# HC and LC swaps against an enterobacterial fructose phosphotransferase domain

The target is protein-N(pi)-phosphohistidine–D-fructose phosphotransferase from Enterobacterales, possibly one domain of it. It belongs to the bacterial machinery that takes up fructose and phosphorylates it.

Target sequence: MDFNIVAVTACVSGVAHTYMAAERLEKVGHHEKWHLKVETQGALGVENRITAEDIARAEVVLLVTDIEIDDPHRFRGLRTIKTSIKSFLLQPQQIVEAVKSIMKKPVVYVELP

The binder is an antibody Fv, with a heavy chain variable domain (HC) and a light chain variable domain (LC).

Starting design, HC then LC: VH: QVQLQHSGGGLEQPGGSLRISCAASGFTSSDYWISWVRQAPGKGLQWVSTINQRGGTKHYADSVRGRFTVSRDTSKNMVYLQMNSLRVEDTALYYCVKDEGNDAFWGQGTLVTVSS VL: DIQMTQSPATLSVSPGETVTLSCRASQSVLFWLAWYRHKAGQAPMILVSGGNRLASGAPARFSGSGYGTEFTLTITSLQSEDFAVYYCLQDYSDLFTFGQGTKVEVK

Numbering is sequential along each chain, so it does not follow antibody numbering schemes. No binding has been measured for any design here: structures and outcomes alike are computed.

The site on the target combines a helical stretch (Q94 to K104), a loop (K105, P106, V107), a strand (V108 to E111) and the tail residues L112 and P113, with R79 nearby. It offers positive charge at K104, K105 and R79, greasy surface along V107, V108 and V110, and exposed backbone that can hydrogen-bond.

In the starting design, HC covers mainly the loop. D31 and W33 in CDR-H1 sit over K104 to V107, while N102 in CDR-H3 reaches Y109. LC covers the helix and strand: L30, F31 and W32 in CDR-L1 lie against E97 to I102 and the strand, N52 and R53 in CDR-L2 meet E111 and Y109, framework Y67 touches Q94 and P113, and D91 in CDR-L3 hydrogen-bonds to K105 through its backbone.

## 1. HC W33F/LC F31W

Two aromatic residues change at once. HC W33, in CDR-H1, packs against target K104, K105 and P106. LC F31, in CDR-L1, fills a greasy patch formed by target A98, V110 and L112.

The double mutant is predicted to bind much more weakly, so the starting design remains the incumbent. The model finds no dependable placement for either new side chain. Both swaps keep an aromatic ring but change its size, so a poorer fit is a plausible reason. The pair cannot show which swap matters more.

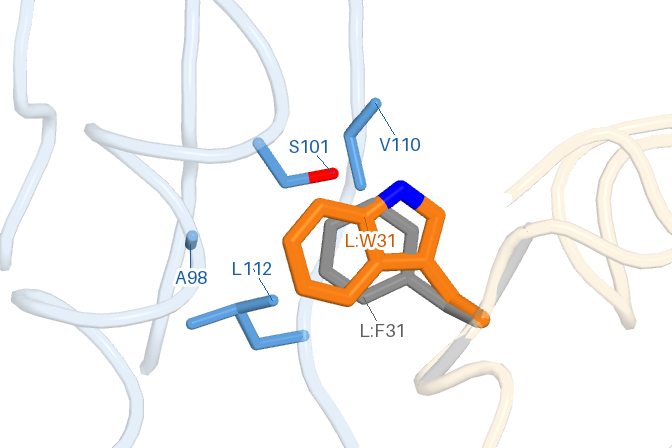
LC F31W in close-up, with the old side chain in gray, the new one in orange and target residues A98, S101, V110 and L112 in blue. These views use one predicted model apiece and draw its polar contacts as dashes; the discussion ignores those that don't recur across predictions.

## 2. HC D31F

D31 sits in CDR-H1 over the target loop. It packs on P106 and V107, and its side chain hydrogen-bonds to the backbone of V107. The swap puts a large, greasy ring in place of a small acid.

Predicted affinity falls, and the incumbent stays. F31 still rests on V107, but the hydrogen bond and the P106 contact are gone. Phenylalanine's side chain cannot hydrogen-bond as aspartate's does, which probably explains at least part of the loss.

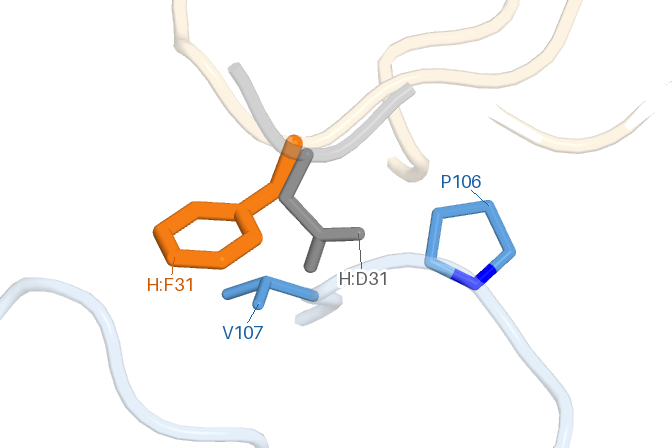
HC D31F in close-up beside target residues P106 and V107.

## 3. HC E100N

E100 belongs to CDR-H3 and makes only marginal contact with target V107. The swap removes its negative charge and shortens the side chain while keeping it polar.

This mutant is expected to show a large reduction in affinity, and the incumbent is unchanged. N100 has no reliably modelled position at the interface. So slight a contact does not account for so large an effect. Losing an acid near a basic site may contribute, but that is a tentative reading.

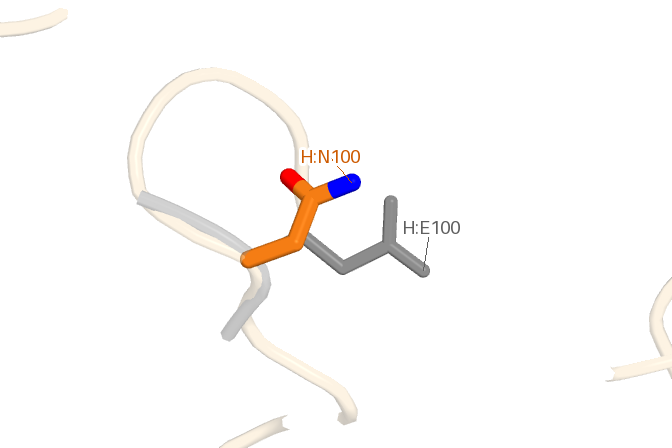
HC E100N laid onto the earlier design's pose, where no target residue is close enough to be drawn.

## 4. HC G101S

G101 is the next residue along CDR-H3. Having no side chain, it lies lightly against target P106, V107 and V108. Serine adds a small polar group there.

The swap is predicted to diminish binding severely, so the incumbent is kept. The model gives no trustworthy pose for S101. Even a small side chain may need more room than this spot allows.

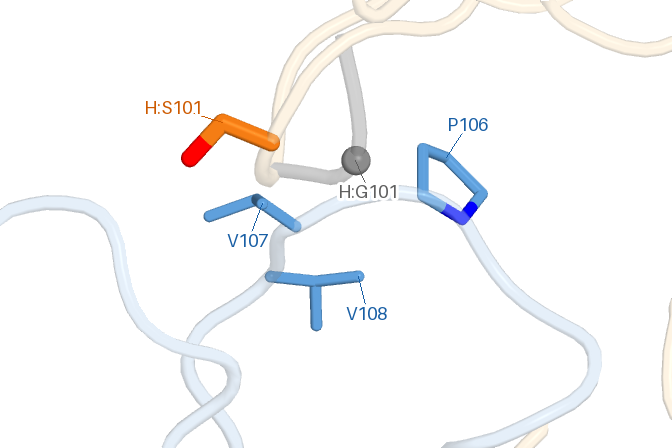
HC G101S in close-up beside target residues P106, V107 and V108.

## 5. LC N52Q

N52 sits in CDR-L2 at the end of the target strand, where its side chain hydrogen-bonds to the backbone of E111. Glutamine carries the same amide group on a longer side chain.

Predicted affinity drops steeply, and the incumbent holds. Q52 is not placed with any confidence, so the old hydrogen bond cannot be assumed to survive. Since the chemistry is the same, the extra length is the likeliest culprit.

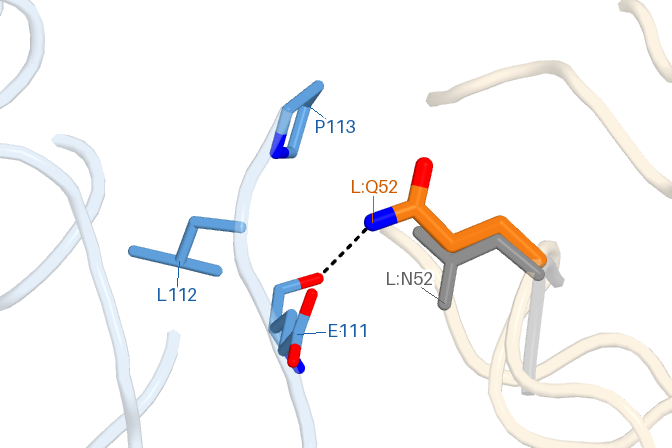
LC N52Q in close-up beside target residues E111, L112 and P113.

## 6. LC W32T

W32, in CDR-L1, is one of the broadest contacts in the interface. It packs on target S101, I102, K105, V108 and V110, and also hydrogen-bonds to S101. Threonine is far smaller and has no ring.

The mutant is predicted to bind more weakly, so W32 stays in the incumbent. T32 keeps only the packing on K105. Neighboring LC F31 picks up S101 and I102 but gives up L112. The lost aromatic surface is the probable reason, and F31's new contacts do not appear to make up for it.

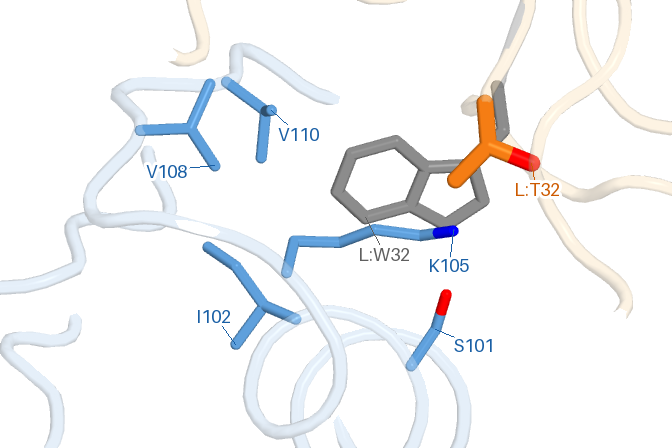
LC W32T in close-up beside target residues S101, I102, K105, V108 and V110.

## 7. HC D31S

This swap returns to D31, which packs on target P106 and V107 and hydrogen-bonds to the backbone of V107. Serine is smaller and uncharged, but still polar.

Predicted affinity is essentially unchanged, and the incumbent is retained. S31 keeps the hydrogen bond to V107's backbone and the packing on V107, though not the packing on P106. Elsewhere, LC D91 gains a salt bridge with target K105. A small polar side chain seems to be enough here, even without the charge.

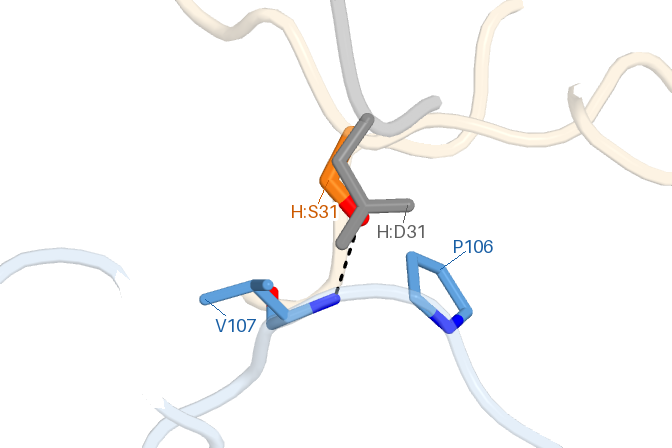
HC D31S in close-up beside target residues P106 and V107.

## 8. HC G101F

G101 in CDR-H3, which lies lightly against target P106, V107 and V108, now receives a bulky aromatic ring.

The mutant is expected to lose a great deal of affinity, leaving the incumbent in place. F101 has no settled pose. Serine at this position also fares far worse, so the likely common cause is that the site has little space for any side chain.

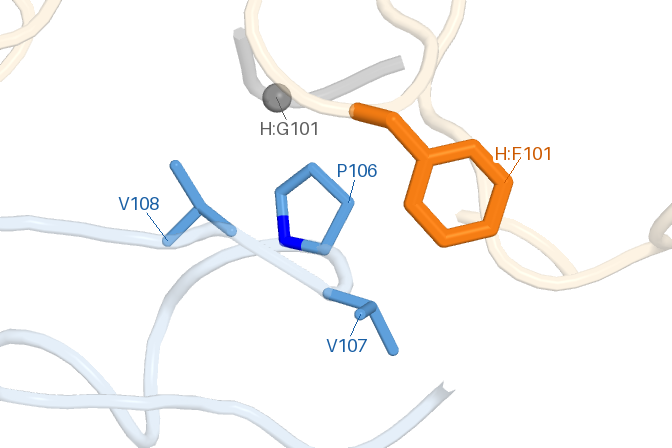
HC G101F laid onto the earlier design's pose, beside target residues P106, V107 and V108.

## 9. HC D99S

D99 lies near the start of CDR-H3 and only grazes target P106. The swap trades its negative charge for a small neutral hydroxyl.

This mutant is predicted to bind more tightly and becomes the incumbent. S99 makes no lasting contact with the target, so the gain does not come from a new interaction there. Removing a charge that has no partner on the target may help, but the contacts do not explain the result.

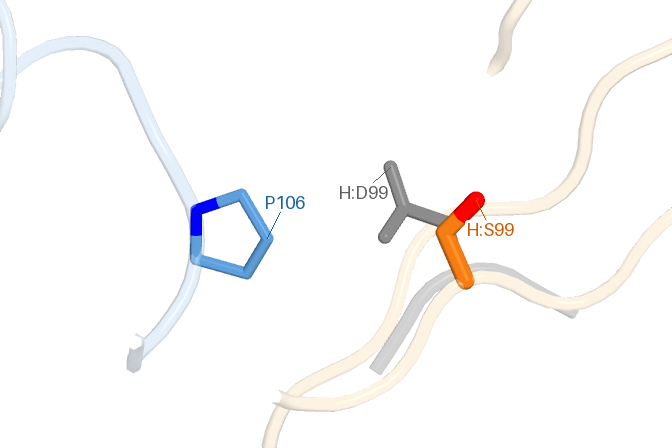
HC D99S in close-up beside target residue P106.

## 10. HC D31L/LC N52Y

With S99 now in place, two hydrogen-bonding residues change together. HC D31 packs on target P106 and V107 and bonds to V107's backbone. LC N52 bonds to the backbone of E111.

The double mutant is predicted to bind far more weakly, and the D99S design remains the incumbent. Neither L31 nor Y52 has a well-defined position. Leucine cannot replace the hydrogen bond made by D31, and tyrosine is much larger than N52. Either change could be harmful, and the pair does not separate them.

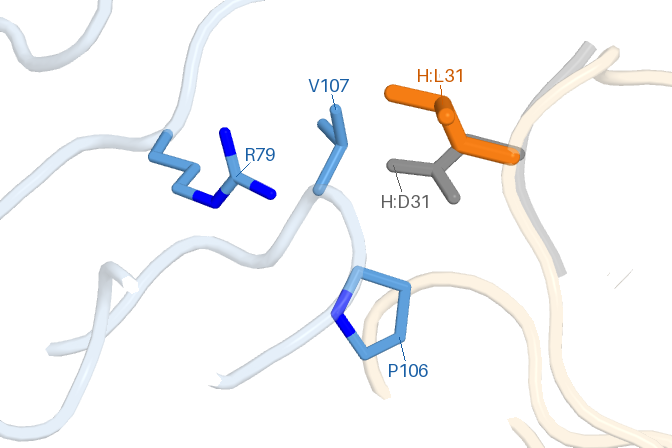
HC D31L laid onto the earlier design's pose, beside target residues R79, P106 and V107.

## 11. HC D31I/LC S93Q

Here D31, with the same packing and hydrogen bond as before, becomes a branched greasy residue. At the same time LC S93, a CDR-L3 residue with no lasting target contact, becomes a longer polar one.

Predicted affinity falls sharply, and the incumbent is not replaced. I31 still packs on P106 and V107, but without the hydrogen bond. Q93 just reaches K105, and HC W33 no longer packs on K104. The missing polar group at position 31 is a reasonable suspect, though S93Q may share the blame.

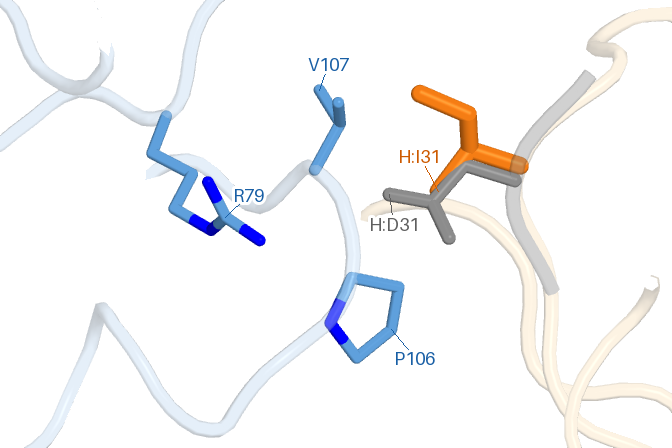
HC D31I in close-up beside target residues R79, P106 and V107.

## 12. HC G55D

G55 sits in CDR-H2, away from any lasting contact with the target. The swap introduces a negative charge.

The mutant is expected to enhance affinity, so D55 joins S99 in the new incumbent. D55 touches nothing on the target either, and HC W33 loses its packing on K104. Direct contacts therefore do not explain the gain. A longer-range attraction between the new acid and the basic target surface is possible, but unproven.

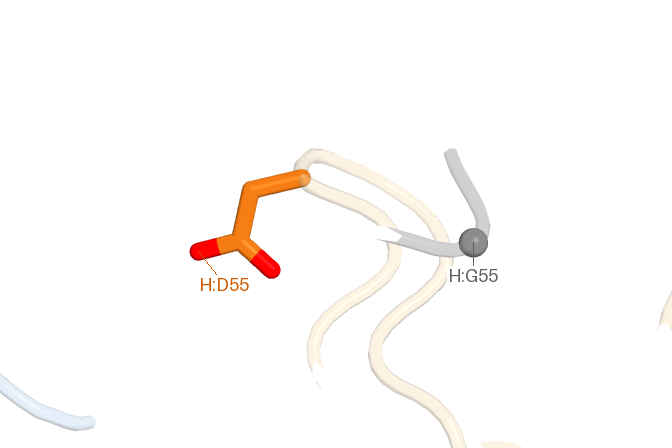
HC G55D with the old binder laid onto the new pose, where no target residue is close enough to be drawn.

## 13. HC W33Y/LC R53I

HC W33 now packs on target K105 and P106. LC R53, in CDR-L2, packs on Y109 and forms a salt bridge with E111. The swaps bring in a smaller aromatic with a hydroxyl on HC and a greasy side chain on LC.

The double mutant is predicted to boost binding and becomes the incumbent. Y33 keeps both packing contacts and adds a side-chain hydrogen bond to the backbone of K104. I53 packs on Y109 and E111, without the salt bridge. The new hydrogen bond is a plausible source of the gain, but the share of each swap is unknown.

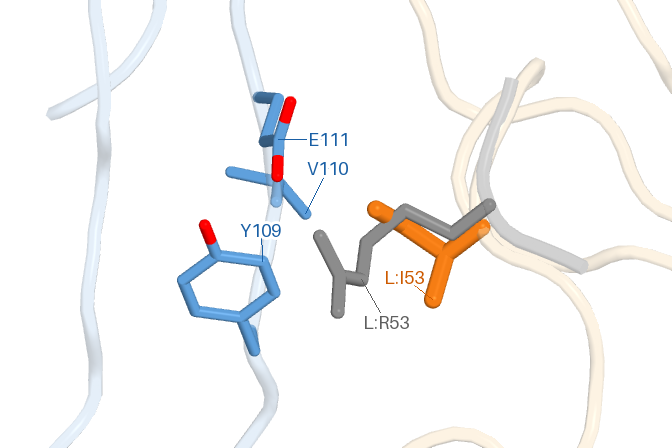
LC R53I in close-up beside target residues Y109, V110 and E111.

## 14. HC D31S/HC R54V

D31 still packs on target P106 and V107 and bonds to V107's backbone. R54, in CDR-H2, sits close to target R79, which has the same charge. The swaps make position 31 neutral and position 54 greasy.

Predicted affinity barely moves, and the incumbent stays. S31 preserves all of D31's listed contacts, and V54 packs on P106. HC N52 gains a hydrogen bond to K104's backbone, and LC Y92 gains one to K105 through its own backbone. Relieving the repulsion at R79 might be expected to help, yet no net gain appears.

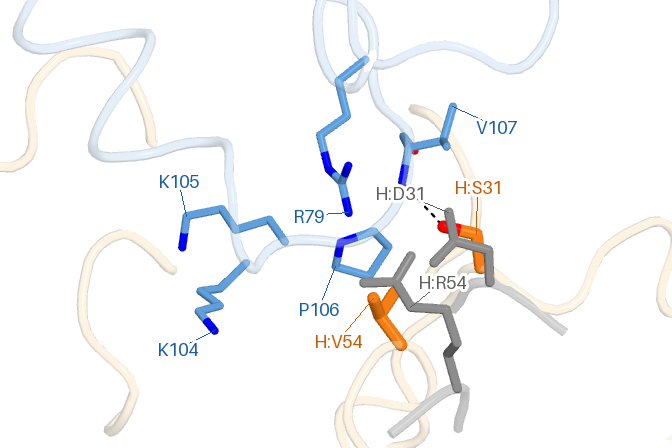
HC D31S and HC R54V in close-up beside target residues R79, K104, K105, P106 and V107.

## 15. HC Y32N/HC N102F

Y32, in CDR-H1, only brushes target P106. N102, in CDR-H3, packs on Y109 and hydrogen-bonds to its backbone. One swap removes an aromatic ring and the other adds one.

The double mutant is predicted to bind much more weakly, so neither swap is carried forward. N32 still brushes P106, while F102 spreads over V108, Y109 and V110 but loses the hydrogen bond. The backbone pairing of HC G101 with V107, the packing of LC W32 on V110 and the bond from LC N52 to E111 also disappear. The bulkier F102 may disturb its surroundings, although Y32N could contribute.

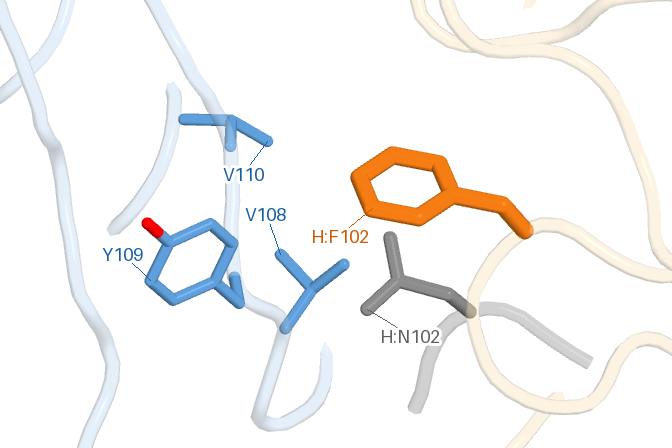
HC N102F in close-up beside target residues V108, Y109 and V110.

## 16. LC Y92F

Y92, in CDR-L3, lies at the margin of target S101 and K105. The swap removes only its hydroxyl.

Predicted affinity is level with the incumbent, which stays as it is. F92 makes the same faint contacts, so the hydroxyl probably does little for binding.

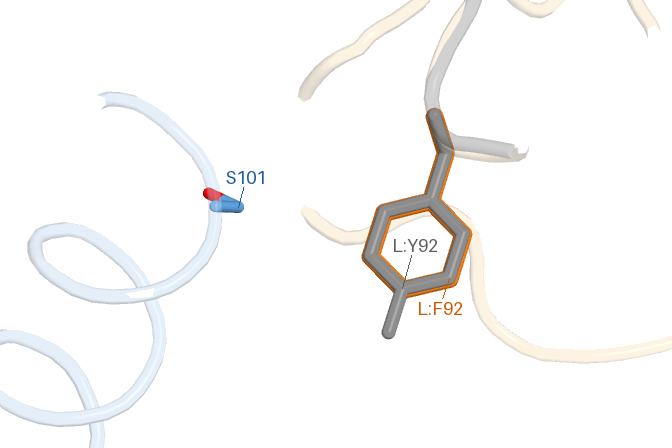
LC Y92F in close-up beside target residue S101.

## The best design

The best design overall is the mutant from trial 13, which carries HC D99S, G55D and W33Y with LC R53I. It is predicted to bind far more tightly than the starting design.

Final design, HC then LC: VH: QVQLQHSGGGLEQPGGSLRISCAASGFTSSDYYISWVRQAPGKGLQWVSTINQRDGTKHYADSVRGRFTVSRDTSKNMVYLQMNSLRVEDTALYYCVKSEGNDAFWGQGTLVTVSS VL: DIQMTQSPATLSVSPGETVTLSCRASQSVLFWLAWYRHKAGQAPMILVSGGNILASGAPARFSGSGYGTEFTLTITSLQSEDFAVYYCLQDYSDLFTFGQGTKVEVK

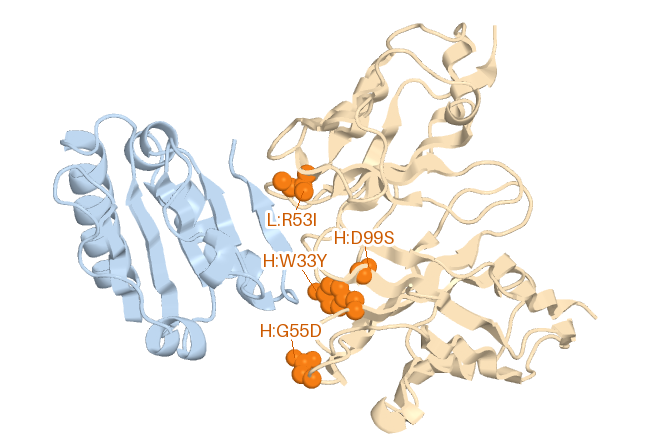
The whole final complex, with the target in pale blue, the binder in pale orange and the side chains that differ from the start as orange spheres.

## What this target wants from a binder

The predictions favor an HC that hydrogen-bonds along the target's loop and strand. Position 31 suits a small polar side chain that can reach V107's backbone: D and S perform alike, F is worse, and L and I fare badly in paired mutants. Position 33 appears to suit tyrosine, which packs on K105 and P106 and bonds to K104's backbone, though its gain came alongside LC R53I. N102 is best kept for its bond to Y109, with the caution that its only replacement was tested together with Y32N.

G101 should stay glycine, since both a small and a large side chain are predicted to be very costly. E100 is also worth keeping, although its contacts do not say why. Away from direct contact, S99 and D55 are each favored, so charge placement around the interface deserves attention.

On LC, the predictions favor a broad aromatic at W32 against the helix and strand, and asparagine at position 52, where even one extra carbon of length appears harmful. F31 fits its greasy pocket, but the case against tryptophan there rests on a paired mutant. I53 is acceptable beside Y109 and E111, with its own contribution unresolved. Y92 tolerates the loss of its hydroxyl.

The main things to avoid are greasy side chains at HC 31, any side chain at HC 101, and changes of size where a residue already fits closely.